A mostly helical target poses a problem of chemical matching. Hydrocarbon side chains lie among hydroxyls, amides and charges, and a binder must cover the greasy surface without burying polar groups that have no partner. Here the target was a DNA repair protein from Faecalibaculum, possibly a single domain of it, and the binder was a 91-residue minibinder.

Target sequence: MKEKELKKLSRLQLVDLLIESTEENERLKTLVQKLSDELESRRIECRKAGNIAQAALQLNGVFEAAQQAAEDYLNEIRQQTERAAP

Starting binder: SMVERLERQHEELARRAARLRSESARIFAQLFLDRFEADLRLYRVIRDNPGDDSEELLRAVRRIMANSIETFAYLVRIAEEADADAADDSS

Predicted structure:
Amino acid sequence: MKEKELKKLSRLQLVDLLIESTEENERLKTLVQKLSDELESRRIECRKAGNIAQAALQLNGVFEAAQQAAEDYLNEIRQQTERAAP
Amino acid sequence: SMVERLERQHEELARRAARLRSESARIFAQLFLDRFEADLRLYRVIRDNPGDDSEELLRAVRRIMANSIETFAYLVRIAEEADADAADDSS
Repeated sequence: MKEKELKKLSRLQLVDLLIESTEENERLKTLVQKLSDELESRRIECRKAGNIAQAALQLNGVFEAAQQAAEDYLNEIRQQTERAAP
Repeated sequence: SMVERLERQHEELARRAARLRSESARIFAQLFLDRFEADLRLYRVIRDNPGDDSEELLRAVRRIMANSIETFAYLVRIAEEADADAADDSS
């Protein structure tokens, strides 16, 4: 949405955008928290096992899962935007 | 101002994210880049179109932007640590 279009919005519409912003930022925070928790768990396992090559493979898997979650989220937003437009 | 500080932090995080080795991490970071730009545009619209609730709305958007930057900084840091770990494995 262009700034020019945002300047014409009512106060109620601005509050709705703020709520949407809050919800989207919370979803991103949740994804980062899941990534952080998984990386920490794998780091502990790598220290116990002493296997550096296995640690590298596990870290790549965590980023791929986070990417899939992020892409699913992005697609959901794209669909909502298309359906909300009359 | 607080918003100017957040913008500088965001720019630094964008440069660090561009150097991440993982394409998946860079794509994940792009979501934060896009989100911050949208939030900044919302902030500017509220600032430039004052009303009775402007102070409350501006405070809320600043808080959202600050929290987003904190989370983005954390993502970039853990992704940088993952890159460093992978480099150590190659030695």

All structures and binding effects were computed rather than measured, and may be mistaken. Each mutant was made from, and compared with, the best design so far, called the parent. Residues belong to the binder unless marked as the target's.

## Mutant 1: position 53

The predicted effect on affinity of D to T at position 53 was detrimental. In the parent, this loop aspartate formed a salt bridge with target R11. The mutant could not be placed reliably on the target, but neutral threonine cannot form that ion pair, which probably explained the loss.

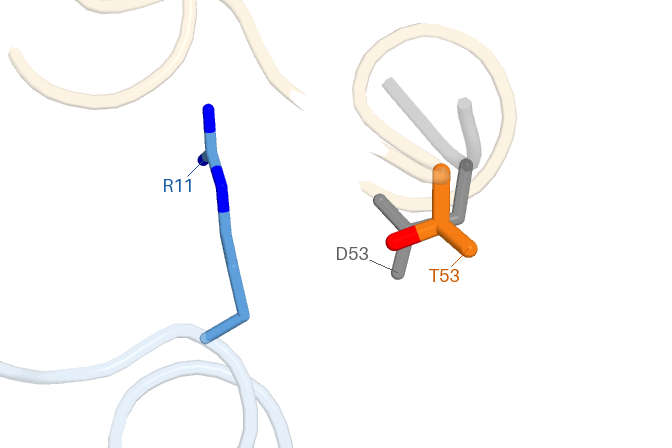
D to T at position 53 near target R11, with the old side chain gray, the new one orange and the target blue. Only one of the repeated predictions is pictured each time, with dashes for its possible hydrogen bonds; the text counts only contacts that most of the models share.

## Mutant 2: positions 24 and 39

In silico, S to A at position 24 with D to L at position 39 lowered affinity sharply, leaving no dependable binding mode. On helix 2, S24 had hydrogen-bonded to target Q67, and D39 to target S21 and N25. Neither new side chain can make such bonds, though their separate costs were unknown.

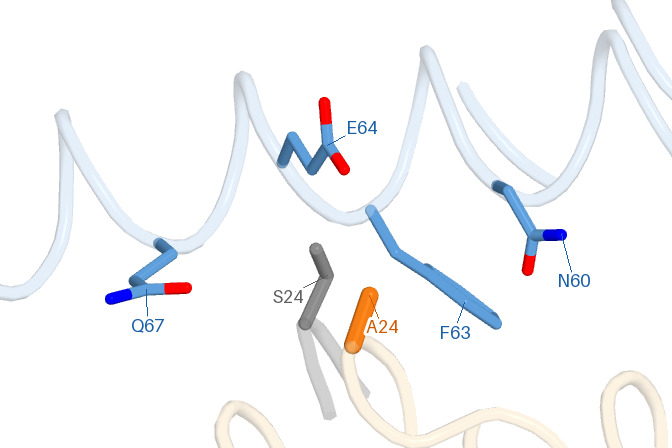
S to A at position 24, with target N60, F63, E64 and Q67.

## Mutant 3: position 85

The binder bearing D to E at position 85 was predicted to engage the target more tightly, and became the parent. On helix 3, D85 had only grazed target L59. Glutamate, one methylene longer, reached target R43 to form a salt bridge, apparently outweighing a bridge lost between R35 and target E24.

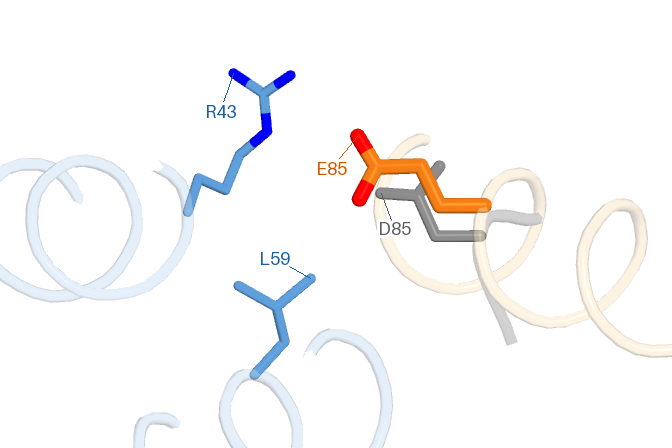
D to E at position 85, with target R43 and L59.

## Mutant 4: positions 35 and 51

The computed consequence of R to I at position 35 with G to R at position 51 was greatly weakened binding, with no trustworthy placement. R35, on helix 2, had lain against target E24, N25 and L28, a partly polar patch that isoleucine would probably suit poorly. The new loop arginine may also have repelled target R11.

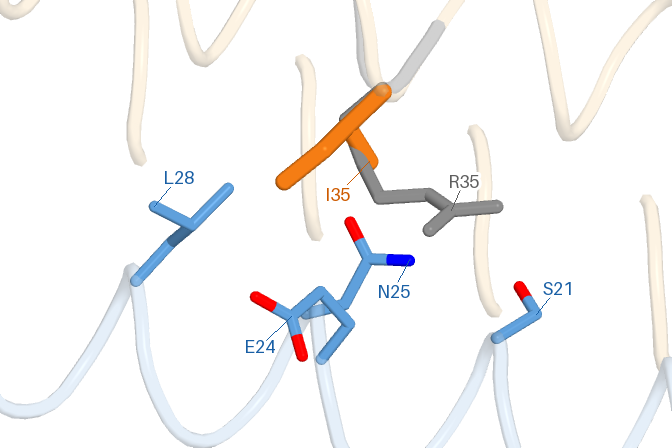
R to I at position 35, laid onto the parent's pose, with target S21, E24, N25 and L28.

## Mutant 5: position 64

For I to Y at position 64, the predicted effect on affinity was severely detrimental. I64, on helix 3, had nestled against target L18, T22 and N25. The mutant's geometry was uncertain, but a rigid aromatic ring was plausibly too bulky for that space.

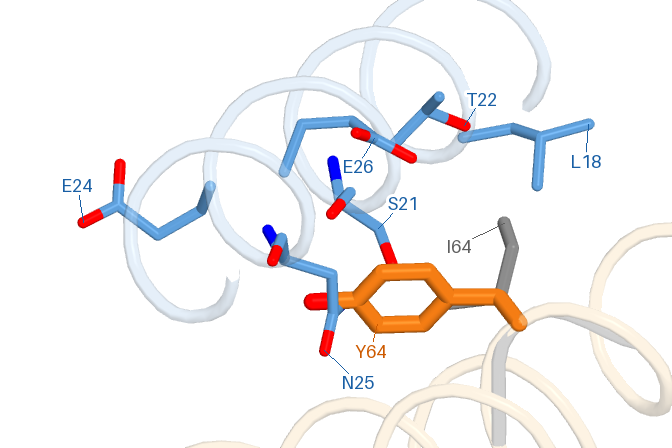
I to Y at position 64, laid onto the parent's pose, with target L18, S21, T22 and N25.

## Mutant 6: positions 28 and 64

In silico, F to L at position 28 with I to N at position 64 raised affinity, and both were carried forward. On helix 2, the smaller L28 kept contact with target L31 but lost target V32 and L35. N64 exchanged hydrophobic packing for hydrogen bonds to target S21 and T22, while D39 and S68 lost theirs to target N25. An amide plausibly suited those hydroxyls, but neither substitution was tested alone.

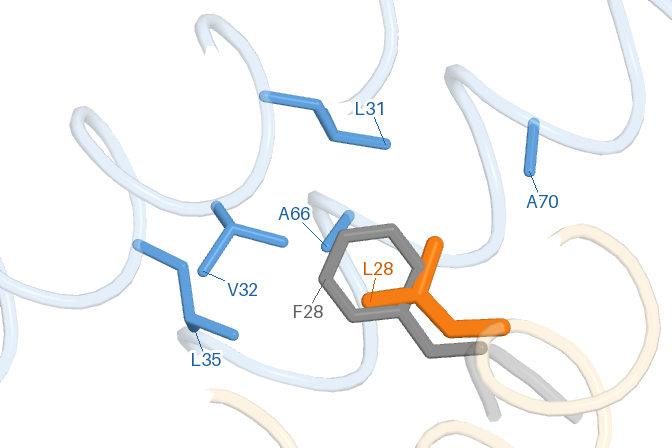
F to L at position 28, with target L31, V32, L35, A66 and A70.

## Mutant 7: position 51

The binder bearing G to D at position 51 was predicted to bind about as tightly as the parent, which was retained. The added loop carboxylate scarcely reached target R11. D53 gained packing against that arginine, while S54 and the backbone of N49 lost hydrogen bonds to it.

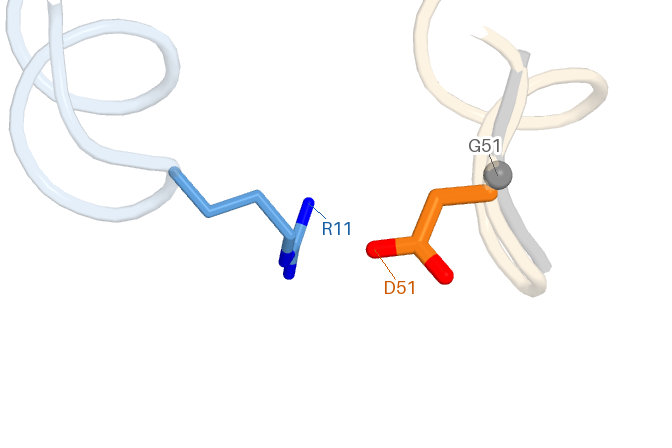
G to D at position 51, with target R11.

## Mutant 8: positions 64 and 75

The computed consequence of N to Q at position 64 with L to W at position 75 was much weaker binding, and no credible complex emerged. N64 had bonded to target S21 and T22, and L75, further along helix 3, had touched target V32. Either enlargement could have crowded the interface.

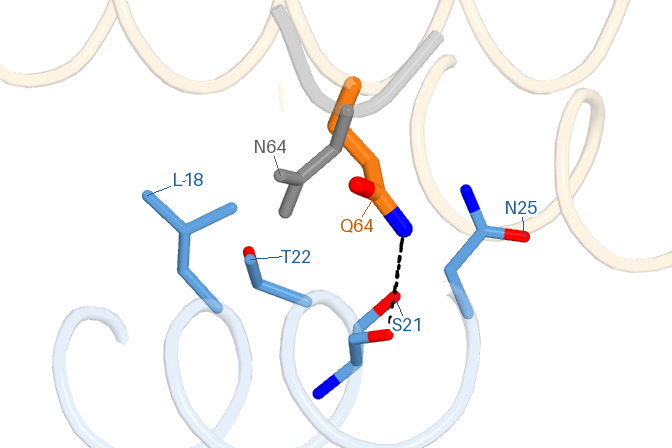
N to Q at position 64, with target L18, S21, T22 and N25.

## Mutant 9: position 61

For V to L at position 61, no appreciable effect on affinity was predicted, so valine stayed. Leucine reached from helix 3 to target L18, but L42 lost its contact with that residue, suggesting an even exchange.

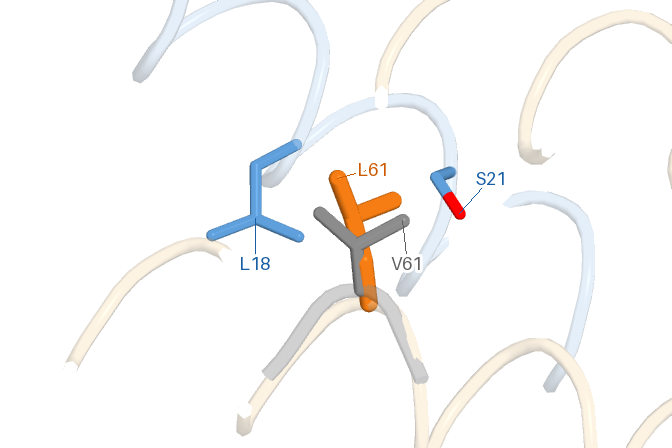
V to L at position 61, with target L18 and S21.

## Mutant 10: positions 75 and 81

In silico, L to M at position 75 with E to D at position 81 left affinity about the same, and neither was kept. Flexible methionine preserved the contact with target V32. The shorter D81 lost a salt bridge to target R43, perhaps cheaply because E85, on the same helix, now leaned against that arginine.

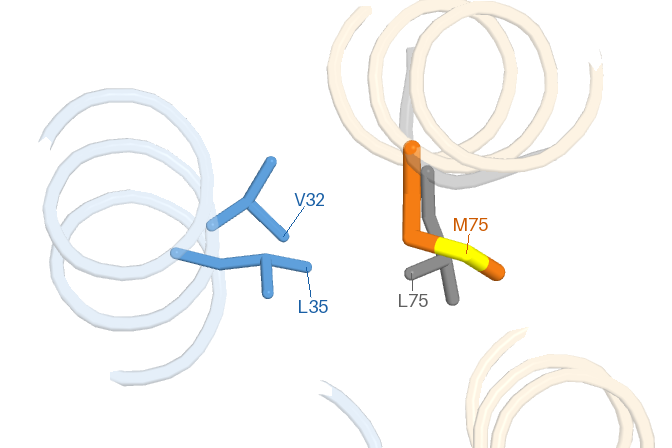
L to M at position 75, with target V32 and L35.

## Mutant 11: positions 71 and 79

The binder bearing T to A at position 71 and A to L at position 79 was predicted to bind less tightly than the parent. On helix 3, A71 largely gave up threonine's packing against target K29 and V32, while L79 met target F63 as alanine had. Lost packing, added bulk or both may have been responsible.

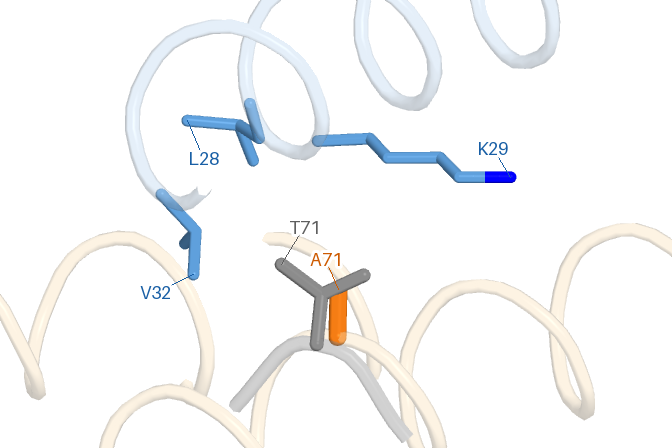
T to A at position 71, with target L28, K29 and V32.

## Mutant 12: position 24

The computed consequence of S to G at position 24 was preserved binding, and the parent stood. Glycine lost the hydrogen bond to target Q67 and most contact with target F63 and Q67. The serine side chain therefore seemed to contribute little, perhaps because water could replace its hydroxyl.

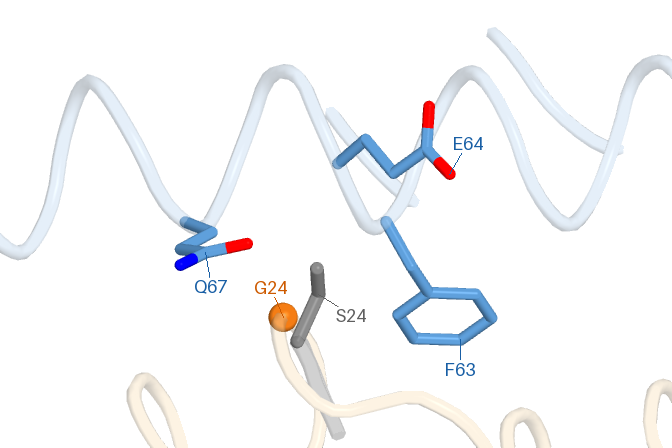
S to G at position 24, with target F63, E64 and Q67.

## Mutant 13: position 74

The expected effect on affinity of Y to H at position 74 was negligible, so tyrosine remained. From helix 3, histidine still covered target V32 but lost the packing and hydrogen bond with target S36. A smaller ring apparently sufficed.

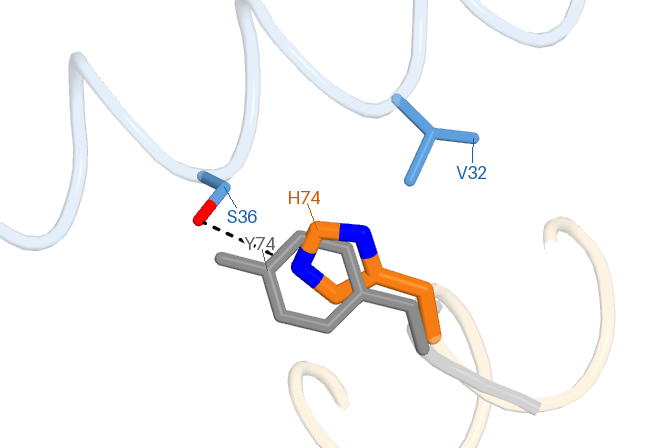
Y to H at position 74, with target V32 and S36.

## Mutant 14: position 22

In silico, S to I at position 22 lowered affinity steeply, leaving the binder's placement unresolved. This loop serine had only brushed target F63, so its contacts did not explain the result. A branched hydrophobic residue may have disturbed the turn into helix 2.

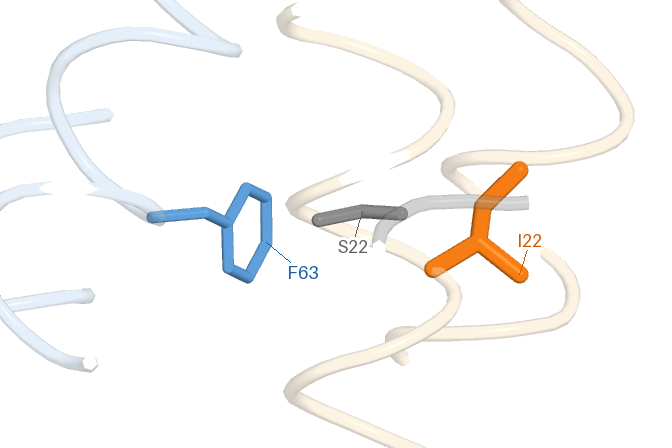
S to I at position 22, with target F63.

## Mutant 15: position 35

The binder bearing R to Y at position 35 was predicted to engage the target far less tightly than the parent. Arginine had lain along target S21, E24 and L28. Tyrosine hydrogen-bonded to target E24 and reached target A70 and Y73, but the binder shifted, and its L31 lost contact with target L74. The acidic neighbor may have favored a flexible cation over a rigid ring.

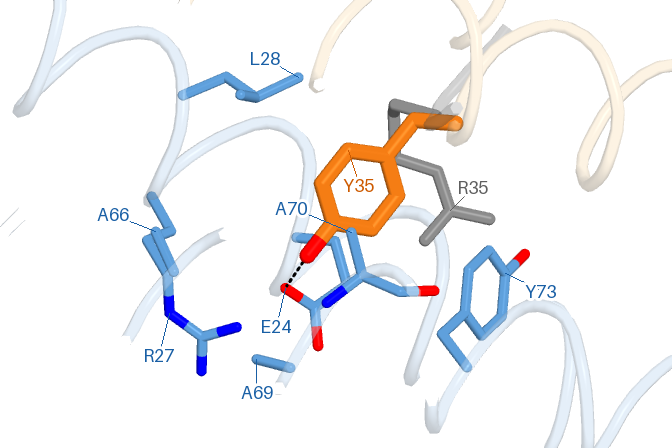
R to Y at position 35, with the parent laid onto the new pose beside target E24, L28, A70 and Y73.

## Mutant 16: positions 27 and 38

The computed consequence of I to G at position 27 with A to R at position 38 was strengthened binding, and this mutant became the parent. On helix 2, G27 gave up most contact with target Q67. Where alanine had lacked a steady partner, R38 formed salt bridges with target E20 and E24 and a hydrogen bond to target S21. This charge pairing probably drove the gain despite nearby target R78, although it was not isolated.

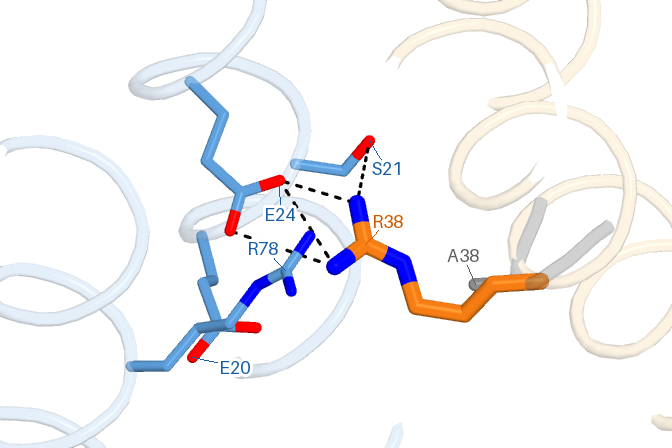
A to R at position 38, with target E20, S21, E24 and R78.

## Mutant 17: positions 28 and 64

The predicted effect on affinity of L to F at position 28 with N to D at position 64 was detrimental. F28 added packing against target V32, L35 and A70, and D64 hydrogen-bonded to target S21, T22 and N25. However, R38 lost its bond to target S21, and L42 its contact with target L17. Burying a carboxylate among neutral partners may have been costly, though phenylalanine could also have contributed.

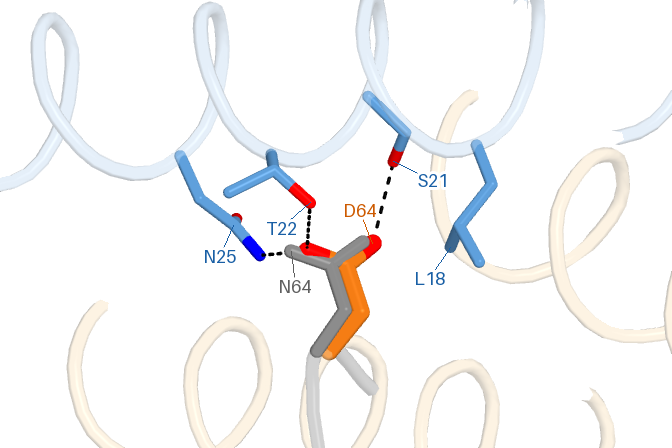
N to D at position 64, with target L18, S21, T22 and N25.

## Mutant 18: positions 45 and 64

In silico, V to A at position 45 with N to S at position 64 lowered affinity. On helix 2, A45 kept target L6 but lost target K7 and L14. S64 retained the hydrogen bonds but no longer rested on target L18, and R38 lost its bridge to target E20. Shrinking either side chain may have loosened the fit.

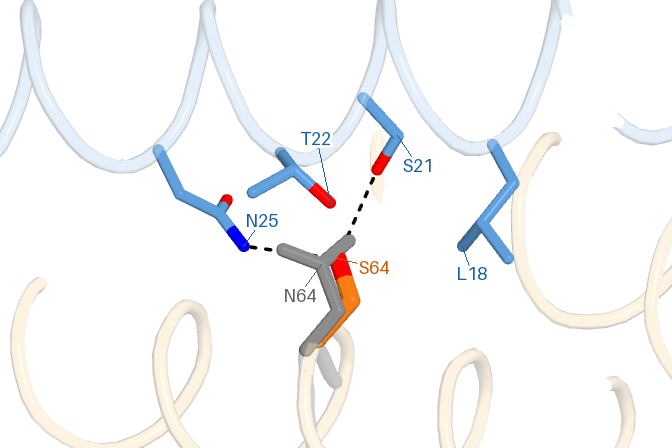
N to S at position 64, with target L18, S21, T22 and N25.

## Mutant 19: positions 57 and 68

The binder bearing L to V at position 57 and S to G at position 68 was predicted to bind about as tightly as the parent, and was not adopted. On helix 3, V57 drew back from target V15, perhaps offset by new packing of I46 against target L14. Position 68 hardly met target N25 either way.

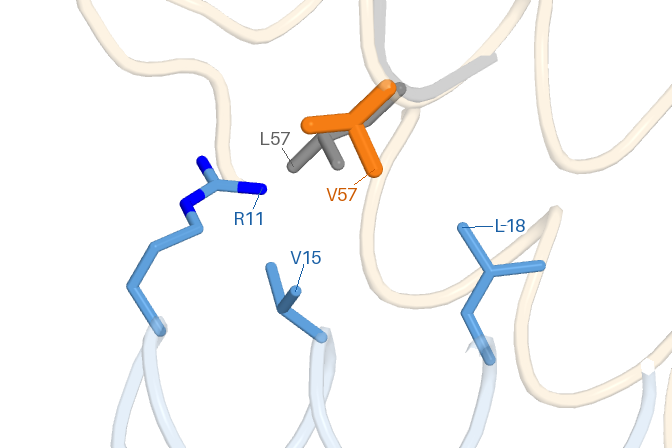
L to V at position 57, with target R11, V15 and L18.

## The resulting design

Mutant 16 was the best overall, with predicted binding far better than the start. It carried I to G at position 27, F to L at position 28, A to R at position 38, I to N at position 64 and D to E at position 85.

Final binder: SMVERLERQHEELARRAARLRSESARGLAQLFLDRFERDLRLYRVIRDNPGDDSEELLRAVRRNMANSIETFAYLVRIAEEADAEAADDSS

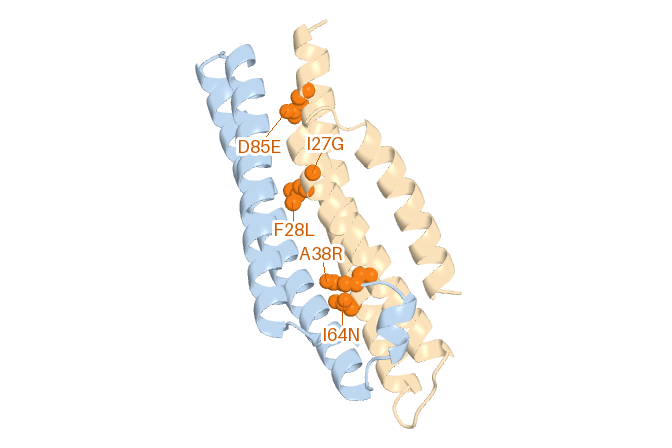
The final complex, with the target pale blue, the binder pale orange and side chains that differ from the start as orange spheres.

## What this target wants

The predictions favored complementary charges with enough reach: arginines at positions 35 and 38 beside the target's E20 and E24 patch, aspartate at 53 for target R11, and glutamate at 85 for target R43. At the polar patch around target S21 and N25, they favored a compact, neutral amide at 64 and retention of D39, although that evidence came from paired substitutions.

Nonpolar packing carried much of the remaining modelled interface. L42 and V45 covered the leucines around target L14, while F32, T71, Y74 and L75 surrounded target V32. L28 and L31 lay along the target helix bearing A66 and A70, and small residues at 25, 79 and 82 met target F63. Positions 24, 51, 61 and 74 tolerated the single substitutions tried.

The predictions argued against tyrosine at 35 or 64, isoleucine at loop position 22 and removal of the charge at 53. Less certainly, they also disfavored trimming V45 or T71 and placing tryptophan at 75.